Fitting a helical minibinder to a GIY-YIG nuclease family protein

A surface that mixes exposed hydrocarbon with polar and charged groups poses a double problem: a binder must cover the first while replacing any hydrogen bonds to water that it takes from the second. The site studied here, on a GIY-YIG nuclease family protein from an unclassified Curtobacterium, presented such a mixture to a 78-residue minibinder.

Target sequence: MPLSSDERKTYRVYALVDPTNGVPYYVGQTANTLANRRQDHVRKSGNTRKGTWVRGLLSNHLEPQIVLLEELTGHRRDAYEREAYWIRKLRDEGQPLLN

Starting binder: SAERRRLKRLIRFIKRFIRITYRDLVRKIREFREKVAAGELSEEERKEALADIAFTYRELGNFIKLLRKYRRALRRAA

In silico complex, binder last:
Amino acid sequence: MPLSSDERKTYRVYALVDPTNGVPYYVGQTANTLANRRQDHVRKSGNTRKGTWVRGLLSNHLEPQIVLLEELTGHRRDAYEREAYWIRKLRDEGQPLLN
Amino acid sequence: SAERRRLKRLIRFIKRFIRITYRDLVRKIREFREKVAAGELSEEERKEALADIAFTYRELGNFIKLLRKYRRALRRAA
């Protein structure tokens, strides 16, 4: 059952990180644990630049590492706003995000 | 050199991720202890919390290994 965007929950804004060099390549948000969300990325890779990167890691017997950037309680739209903030911030710092 | 600048940038970012992950780990352990003391965790919830703590500990360890790797590389580049 999909989550309602008007329900207050704890959201986690996170980065997926290349385990070989520590560089963040993707920022996302989730109401789930980071461990579960990382496994979702491993199990389901889309036809996106992020999905191609994850498949590249998997073909080398690696998995993306995940790090918490920010935790907040609010609505899904608040999580999206903070996700956008972190995307801009990390790109401004020179990170090669695939978003 | 460009290599030294790259390594210093990587070290700075890895240190930030270590600080963030360490803070997260400490918070999870504190919250776990509080809920155990309050009798607020089912057996399933206890196992899930411990697994999440273990996961966070492993993530922290991986960042620490990367930091050590890059500090050695920086010393060699000096």

All structures and binding outcomes were computed rather than measured. Each design was made from, and compared with, the best so far, called the baseline. Target residues are identified as such; all others belong to the binder.

Design 1. Y70E replaced a helix 2 tyrosine that lay against target N21 and hydrogen-bonded to its backbone. The mutation was a predicted loss for binding. Glutamate only grazed target T20 and N21, suggesting that the ring's packing or its hydrogen bond mattered.

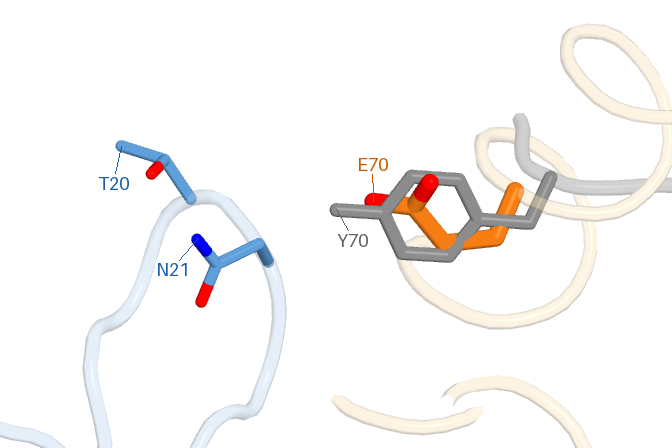
Y70E beside target T20 and N21, with the old side chain gray, the new one orange and target residues blue. Dashes in these pictures mark polar contacts in a single prediction; only those that persist from model to model count as bonds in the text.

Design 2. Y70H changed the same tyrosine beside target N21. When it was modeled, the complex was stabilized, and this design became the baseline. Histidine kept both the packing and the backbone hydrogen bond. Its smaller polar ring may have suited this target loop better, although F17 and E59 gave up some contacts.

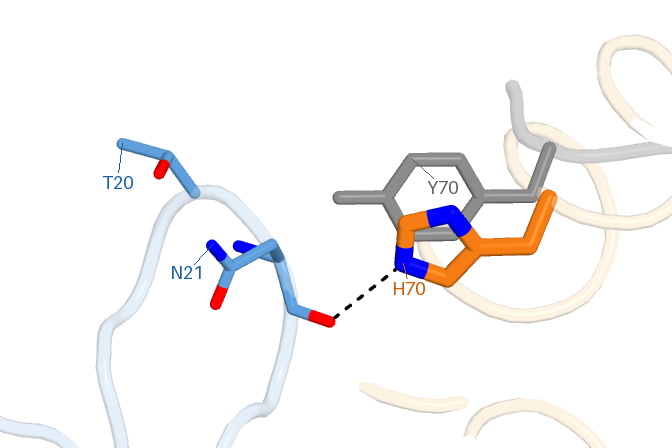
Y70H beside target T20 and N21.

Design 3. D24L replaced a helix 1 aspartate that touched target L68 and lay near the like charge of target E71. The mutation was predicted to disfavor complex formation strongly. Leucine still touched target L68 and removed a possible repulsion, so the contacts did not explain the result.

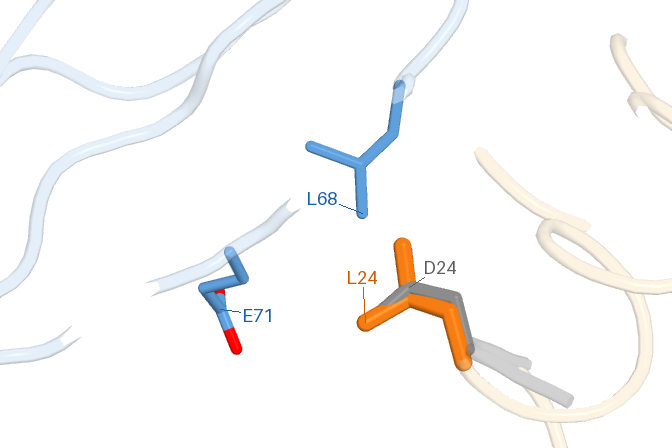
D24L with target L68 and E71.

Design 4. F55W enlarged a helix 2 ring that rested on target L34, A35 and I66. Once it was made, the modeled interaction was severely undermined. No reliable binding arrangement emerged, perhaps because tryptophan was too bulky for this hydrophobic patch.

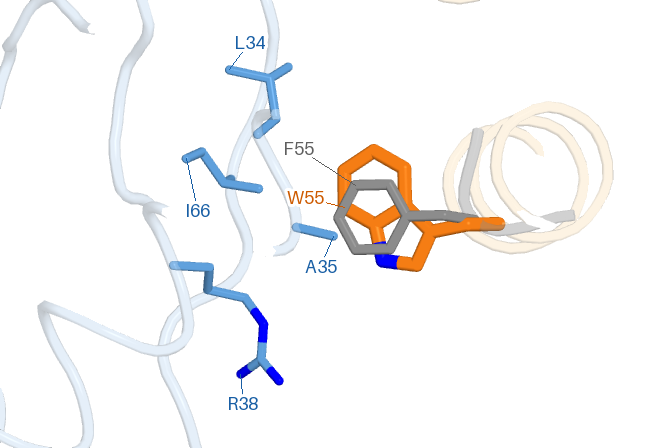
F55W among target L34, A35, R38 and I66.

Design 5. I14A shortened a helix 1 residue that only brushed target N21. Next to the baseline, the variant was predicted to bind worse. Alanine made no lasting target contact, but so small a change at the interface offered little explanation.

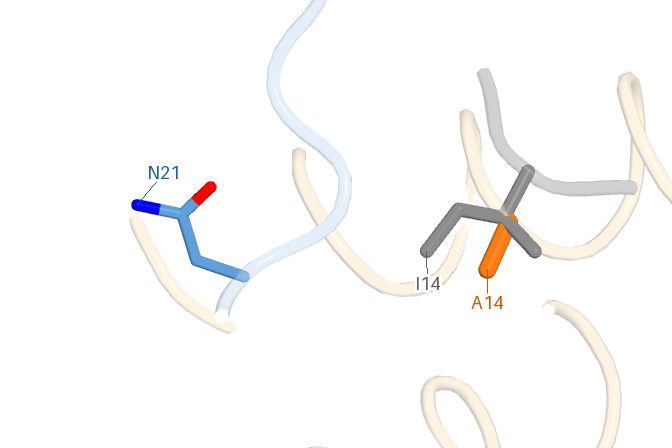
I14A near target N21.

Design 6. F17Y and T21I in helix 1 were combined with F55E. F17 had contacted target V17, V67 and L69, T21 had grazed target V67, and F55 had covered target L34, A35 and I66. The set was a large predicted loss for binding. The binder could not be placed reliably. Putting a charge on a hydrophobic patch was a plausible cause, though no mutation was isolated.

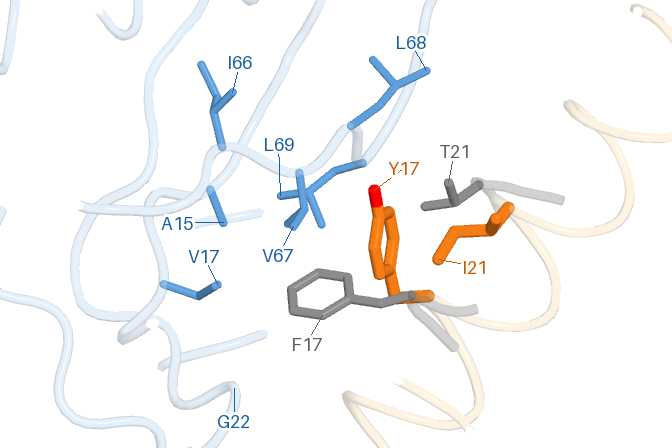
F17Y and T21I with target V17, V67, L68 and L69.

Design 7. L10D, F17Y and R27L altered helix 1, where L10 touched target V23, F17 lay on target V17, V67 and L69, and R27 formed a salt bridge with target E71. In the model, the complex was destabilized. Y17 retained both target valines, but D10 made only glancing contact and L27 no steady one. K69 and H70 also lost their hydrogen bonds to the target backbone, so several losses probably contributed.

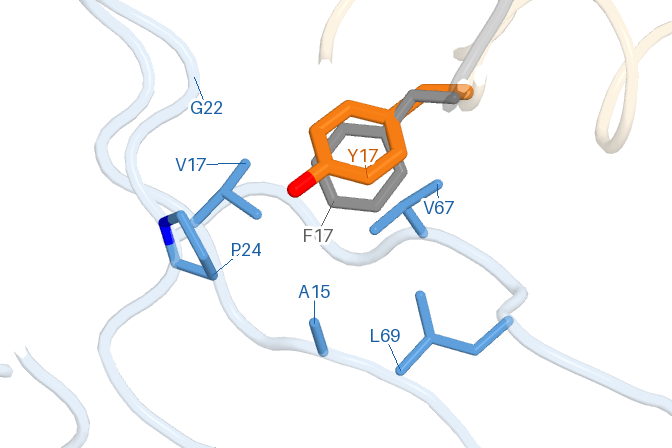
F17Y with target V17, P24, V67 and L69.

Design 8. F63L and L66E changed helix 2, where F63 covered target V17 and V67 and L66 met target T20 and N21. The pair was predicted to disfavor complex formation strongly. No dependable complex emerged; loss of the ring, burial of a new charge or both may have been responsible.

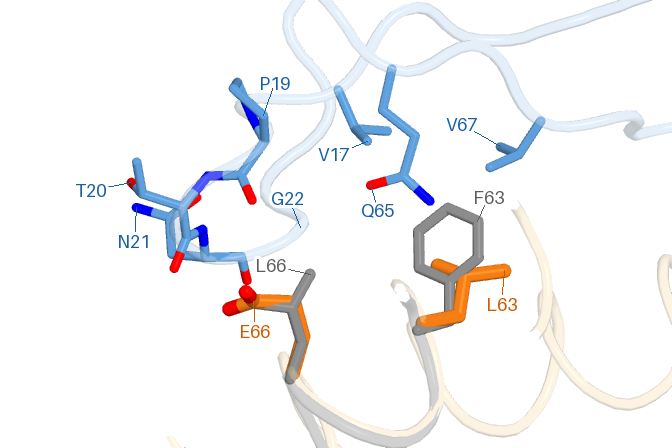
L66E and F63L with target V17, T20, N21 and V67.

Design 9. L10F, D24M and F63R replaced residues touching, respectively, target V23, target L68, and target V17 and V67. With these in place, the predicted interaction was greatly weakened. The binder's position became uncertain. Arginine seemed poorly matched to two valines, but D24 had also been sensitive on its own.

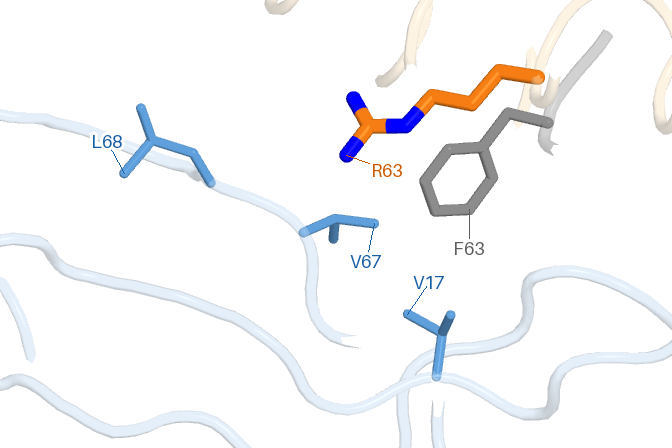
F63R with target V17, V67 and L68.

Design 10. F13L reduced a helix 1 residue that contacted target P24 and L90, while N62G removed a helix 2 side chain that grazed target Q65. The variant was predicted to bind better than the baseline and replaced it. L13 kept only target P24, and G62 remained marginal. No new contact accounted for the gain, and neither mutation could be credited alone.

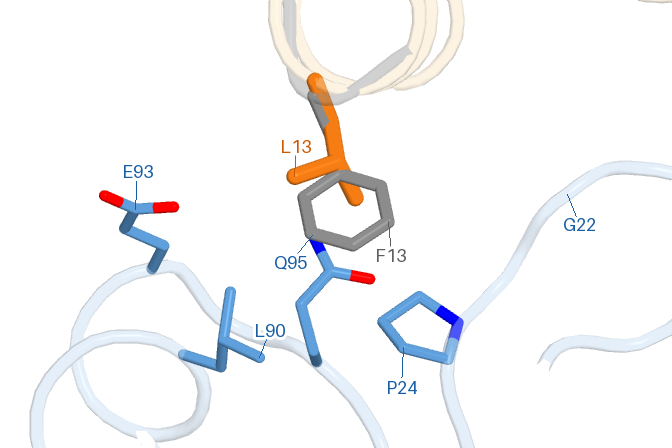
F13L with target P24, L90, E93 and Q95.

Design 11. F17L exchanged the helix 1 ring on target V17 and V67 for a branched side chain. This was a large loss for computed binding. The model found no convincing placement, suggesting that hydrophobicity alone was insufficient and that the broad, flat ring mattered.

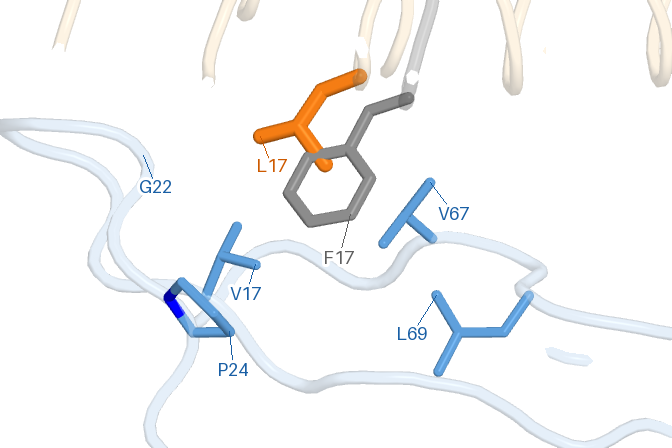
F17L with target V17, P24, V67 and L69.

Design 12. L10F and R27H accompanied D52E in helix 2. L10 had brushed target N21 and V23, R27 had paired with target E71, and D52 had grazed target T33. The modeled complex was destabilized. F10 made fuller contact and E52 hydrogen-bonded to target T33, but H27 scarcely reached target E71. The lost salt bridge may have outweighed the additions.

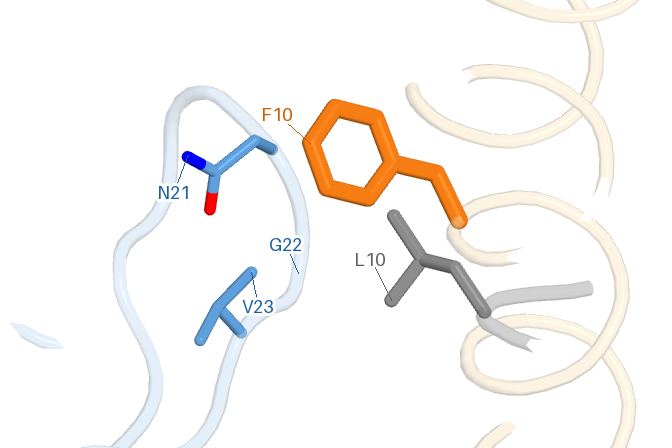
L10F beside target N21, G22 and V23.

Design 13. F55V and L66F changed residues resting, respectively, on target L34, A35, R38 and I66 and on target P19, T20 and N21. Together they were predicted to disfavor complex formation. V55 lost steady contact, while F66 met target T20, N21 and G22. The binder shifted, gaining helix 1 contacts but breaking the salt bridge from R16 to target E93. Valine was probably too short to anchor its patch.

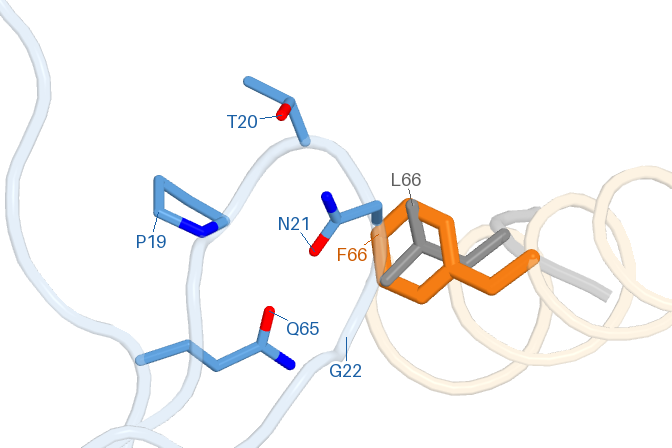
L66F beside target P19, T20, N21 and G22.

Design 14. V36S altered a helix 1 position with no persistent target contact. Once it was made, the predicted interaction remained about as in the baseline, which was retained. Serine likewise stayed clear of the target, presumably explaining the indifference.

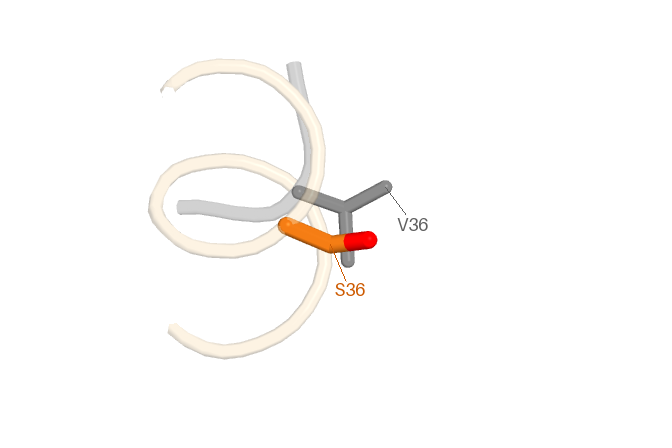
V36S, with no target residue close enough to draw.

Design 15. I20Y, F63V and H70L were combined. In helix 1, I20 had touched target L68; F63 had covered target V17, Q65 and V67, and H70 had hydrogen-bonded to target N21. The variant was predicted to bind far worse than the baseline. Y20 reached target L68, L69 and W86, but V63 and L70 made only faint contact, a cost that the added packing apparently could not repay.

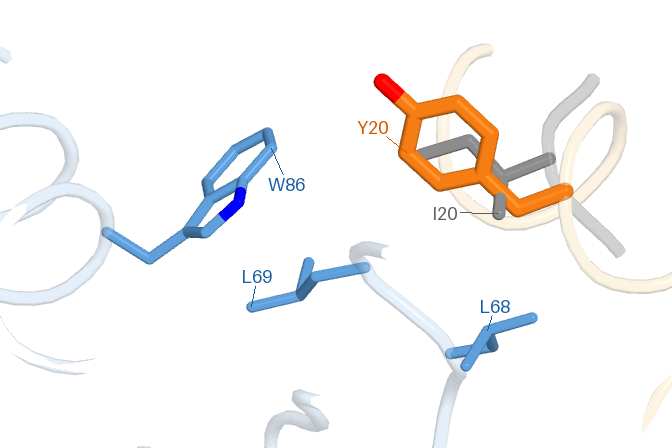
I20Y with target L68, L69 and W86.

Design 16. I14P and F17N replaced the isoleucine skimming target N21 and the ring on target V17 and V67. The pair was a large predicted loss for binding. P14 had no steady contact, and N17 kept only target V67. Proline may have distorted helix 1, while polar asparagine probably covered the valines poorly.

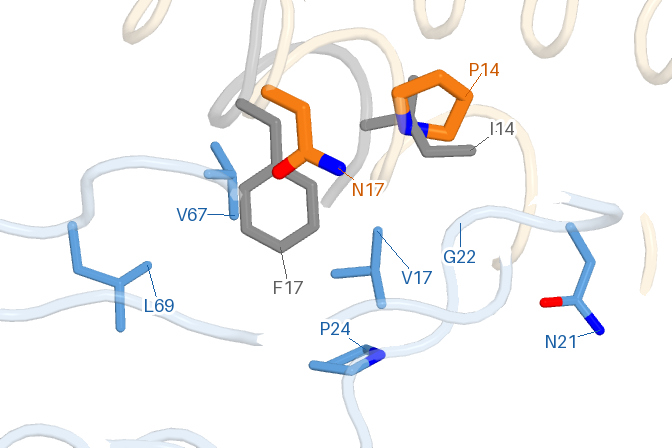
F17N and I14P with target V17, N21 and V67.

Design 17. L13A, L66I and K69R were made together. L13 had touched target P24, L66 had lain on target P19, T20 and N21, and K69 in helix 2 had hydrogen-bonded to the backbone of target T20. The modeled complex was about as stable as before, and the baseline stood. A13 left target P24, but F17 picked it up. I66 stayed on the loop and R69 kept the hydrogen bond, so the main interactions seemed conserved.

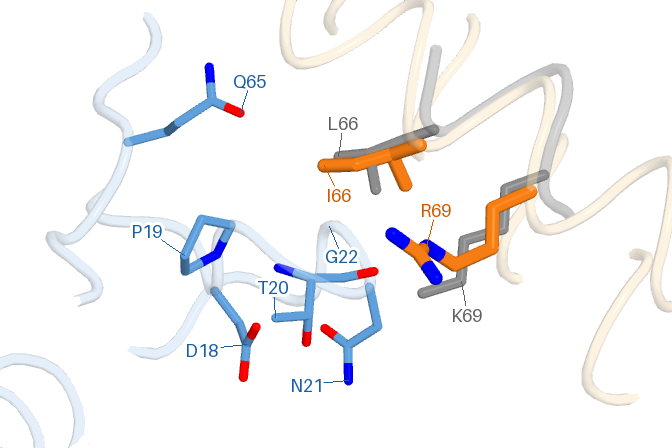
L66I and K69R beside target P19, T20, N21 and G22.

Design 18. E59D, F63I and H70F altered helix 2. E59 had made a backbone hydrogen bond to target Q65, F63 had covered target V17, Q65 and V67, and H70 had bonded to the backbone of target N21. The set was predicted to disfavor complex formation strongly. D59 added a hydrogen bond to target Q65, but I63 retained only target V67, and F70 packed without hydrogen bonding. Either loss could have contributed.

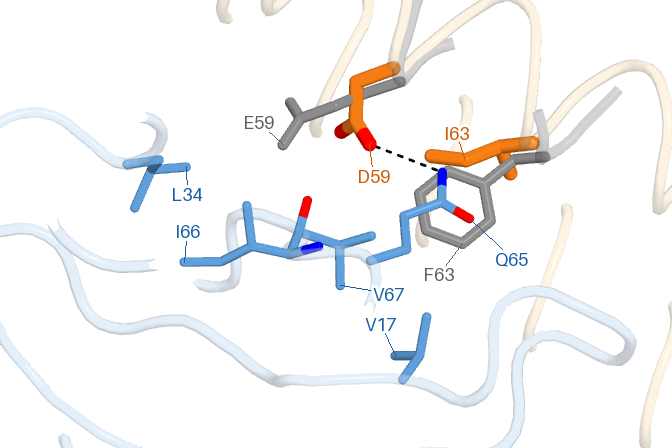
E59D and F63I with target V17, Q65, I66 and V67.

Design 19. I14A, F32Y and D52M changed peripheral positions: I14 had brushed target N21, F32 in helix 1 had no steady contact, and D52 had grazed target T33. Once they were made, the predicted interaction was strengthened, giving a new baseline. A14 and Y32 made no lasting contact, whereas M52 lay against target T33 and A35. F17 also gained target P24, and I20 moved from target L68 to target V67. Methionine plausibly extended the nonpolar contact beside F55, although its effect was not isolated.

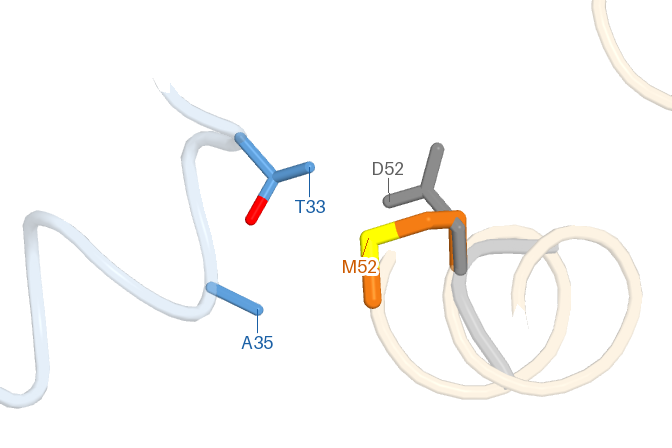
D52M with target T33 and A35.

Design 19 was the best overall. It carried F13L, I14A, F32Y, D52M, N62G and Y70H, had a confidently modeled interface, and was predicted to bind far better than the starting binder.

Final binder: SAERRRLKRLIRLAKRFIRITYRDLVRKIREYREKVAAGELSEEERKEALAMIAFTYRELGGFIKLLRKHRRALRRAA

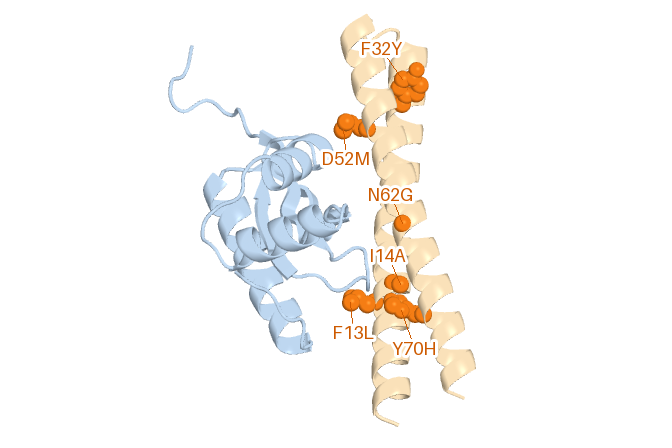
The final complex, with the target pale blue, the binder pale orange and side chains that differ from the start as orange spheres.

For this target, the predictions favored a core of three phenylalanines: F17 and F63 over target V17 and V67, and F55 against target L34, A35, R38 and I66. Single mutations supported F17 and F55, while the evidence for F63 came only from combinations. Around this core they favored a small hydrogen-bonding ring at position 70 for the backbone of target N21, aspartate over leucine at 24, and probably a long cation at 27 for target E71. The best design also kept R16 paired with target E93, E59 bonded to target Q65 and I66, and L66 and K69 on the loop around target T20. Leucine at 13 and methionine at 52 were favored only in company with other mutations. The changes to avoid, by these predictions, were resizing the core rings, making them polar or charged, and giving up the hydrogen bond at 70 or the salt bridge at 27 in exchange for packing elsewhere.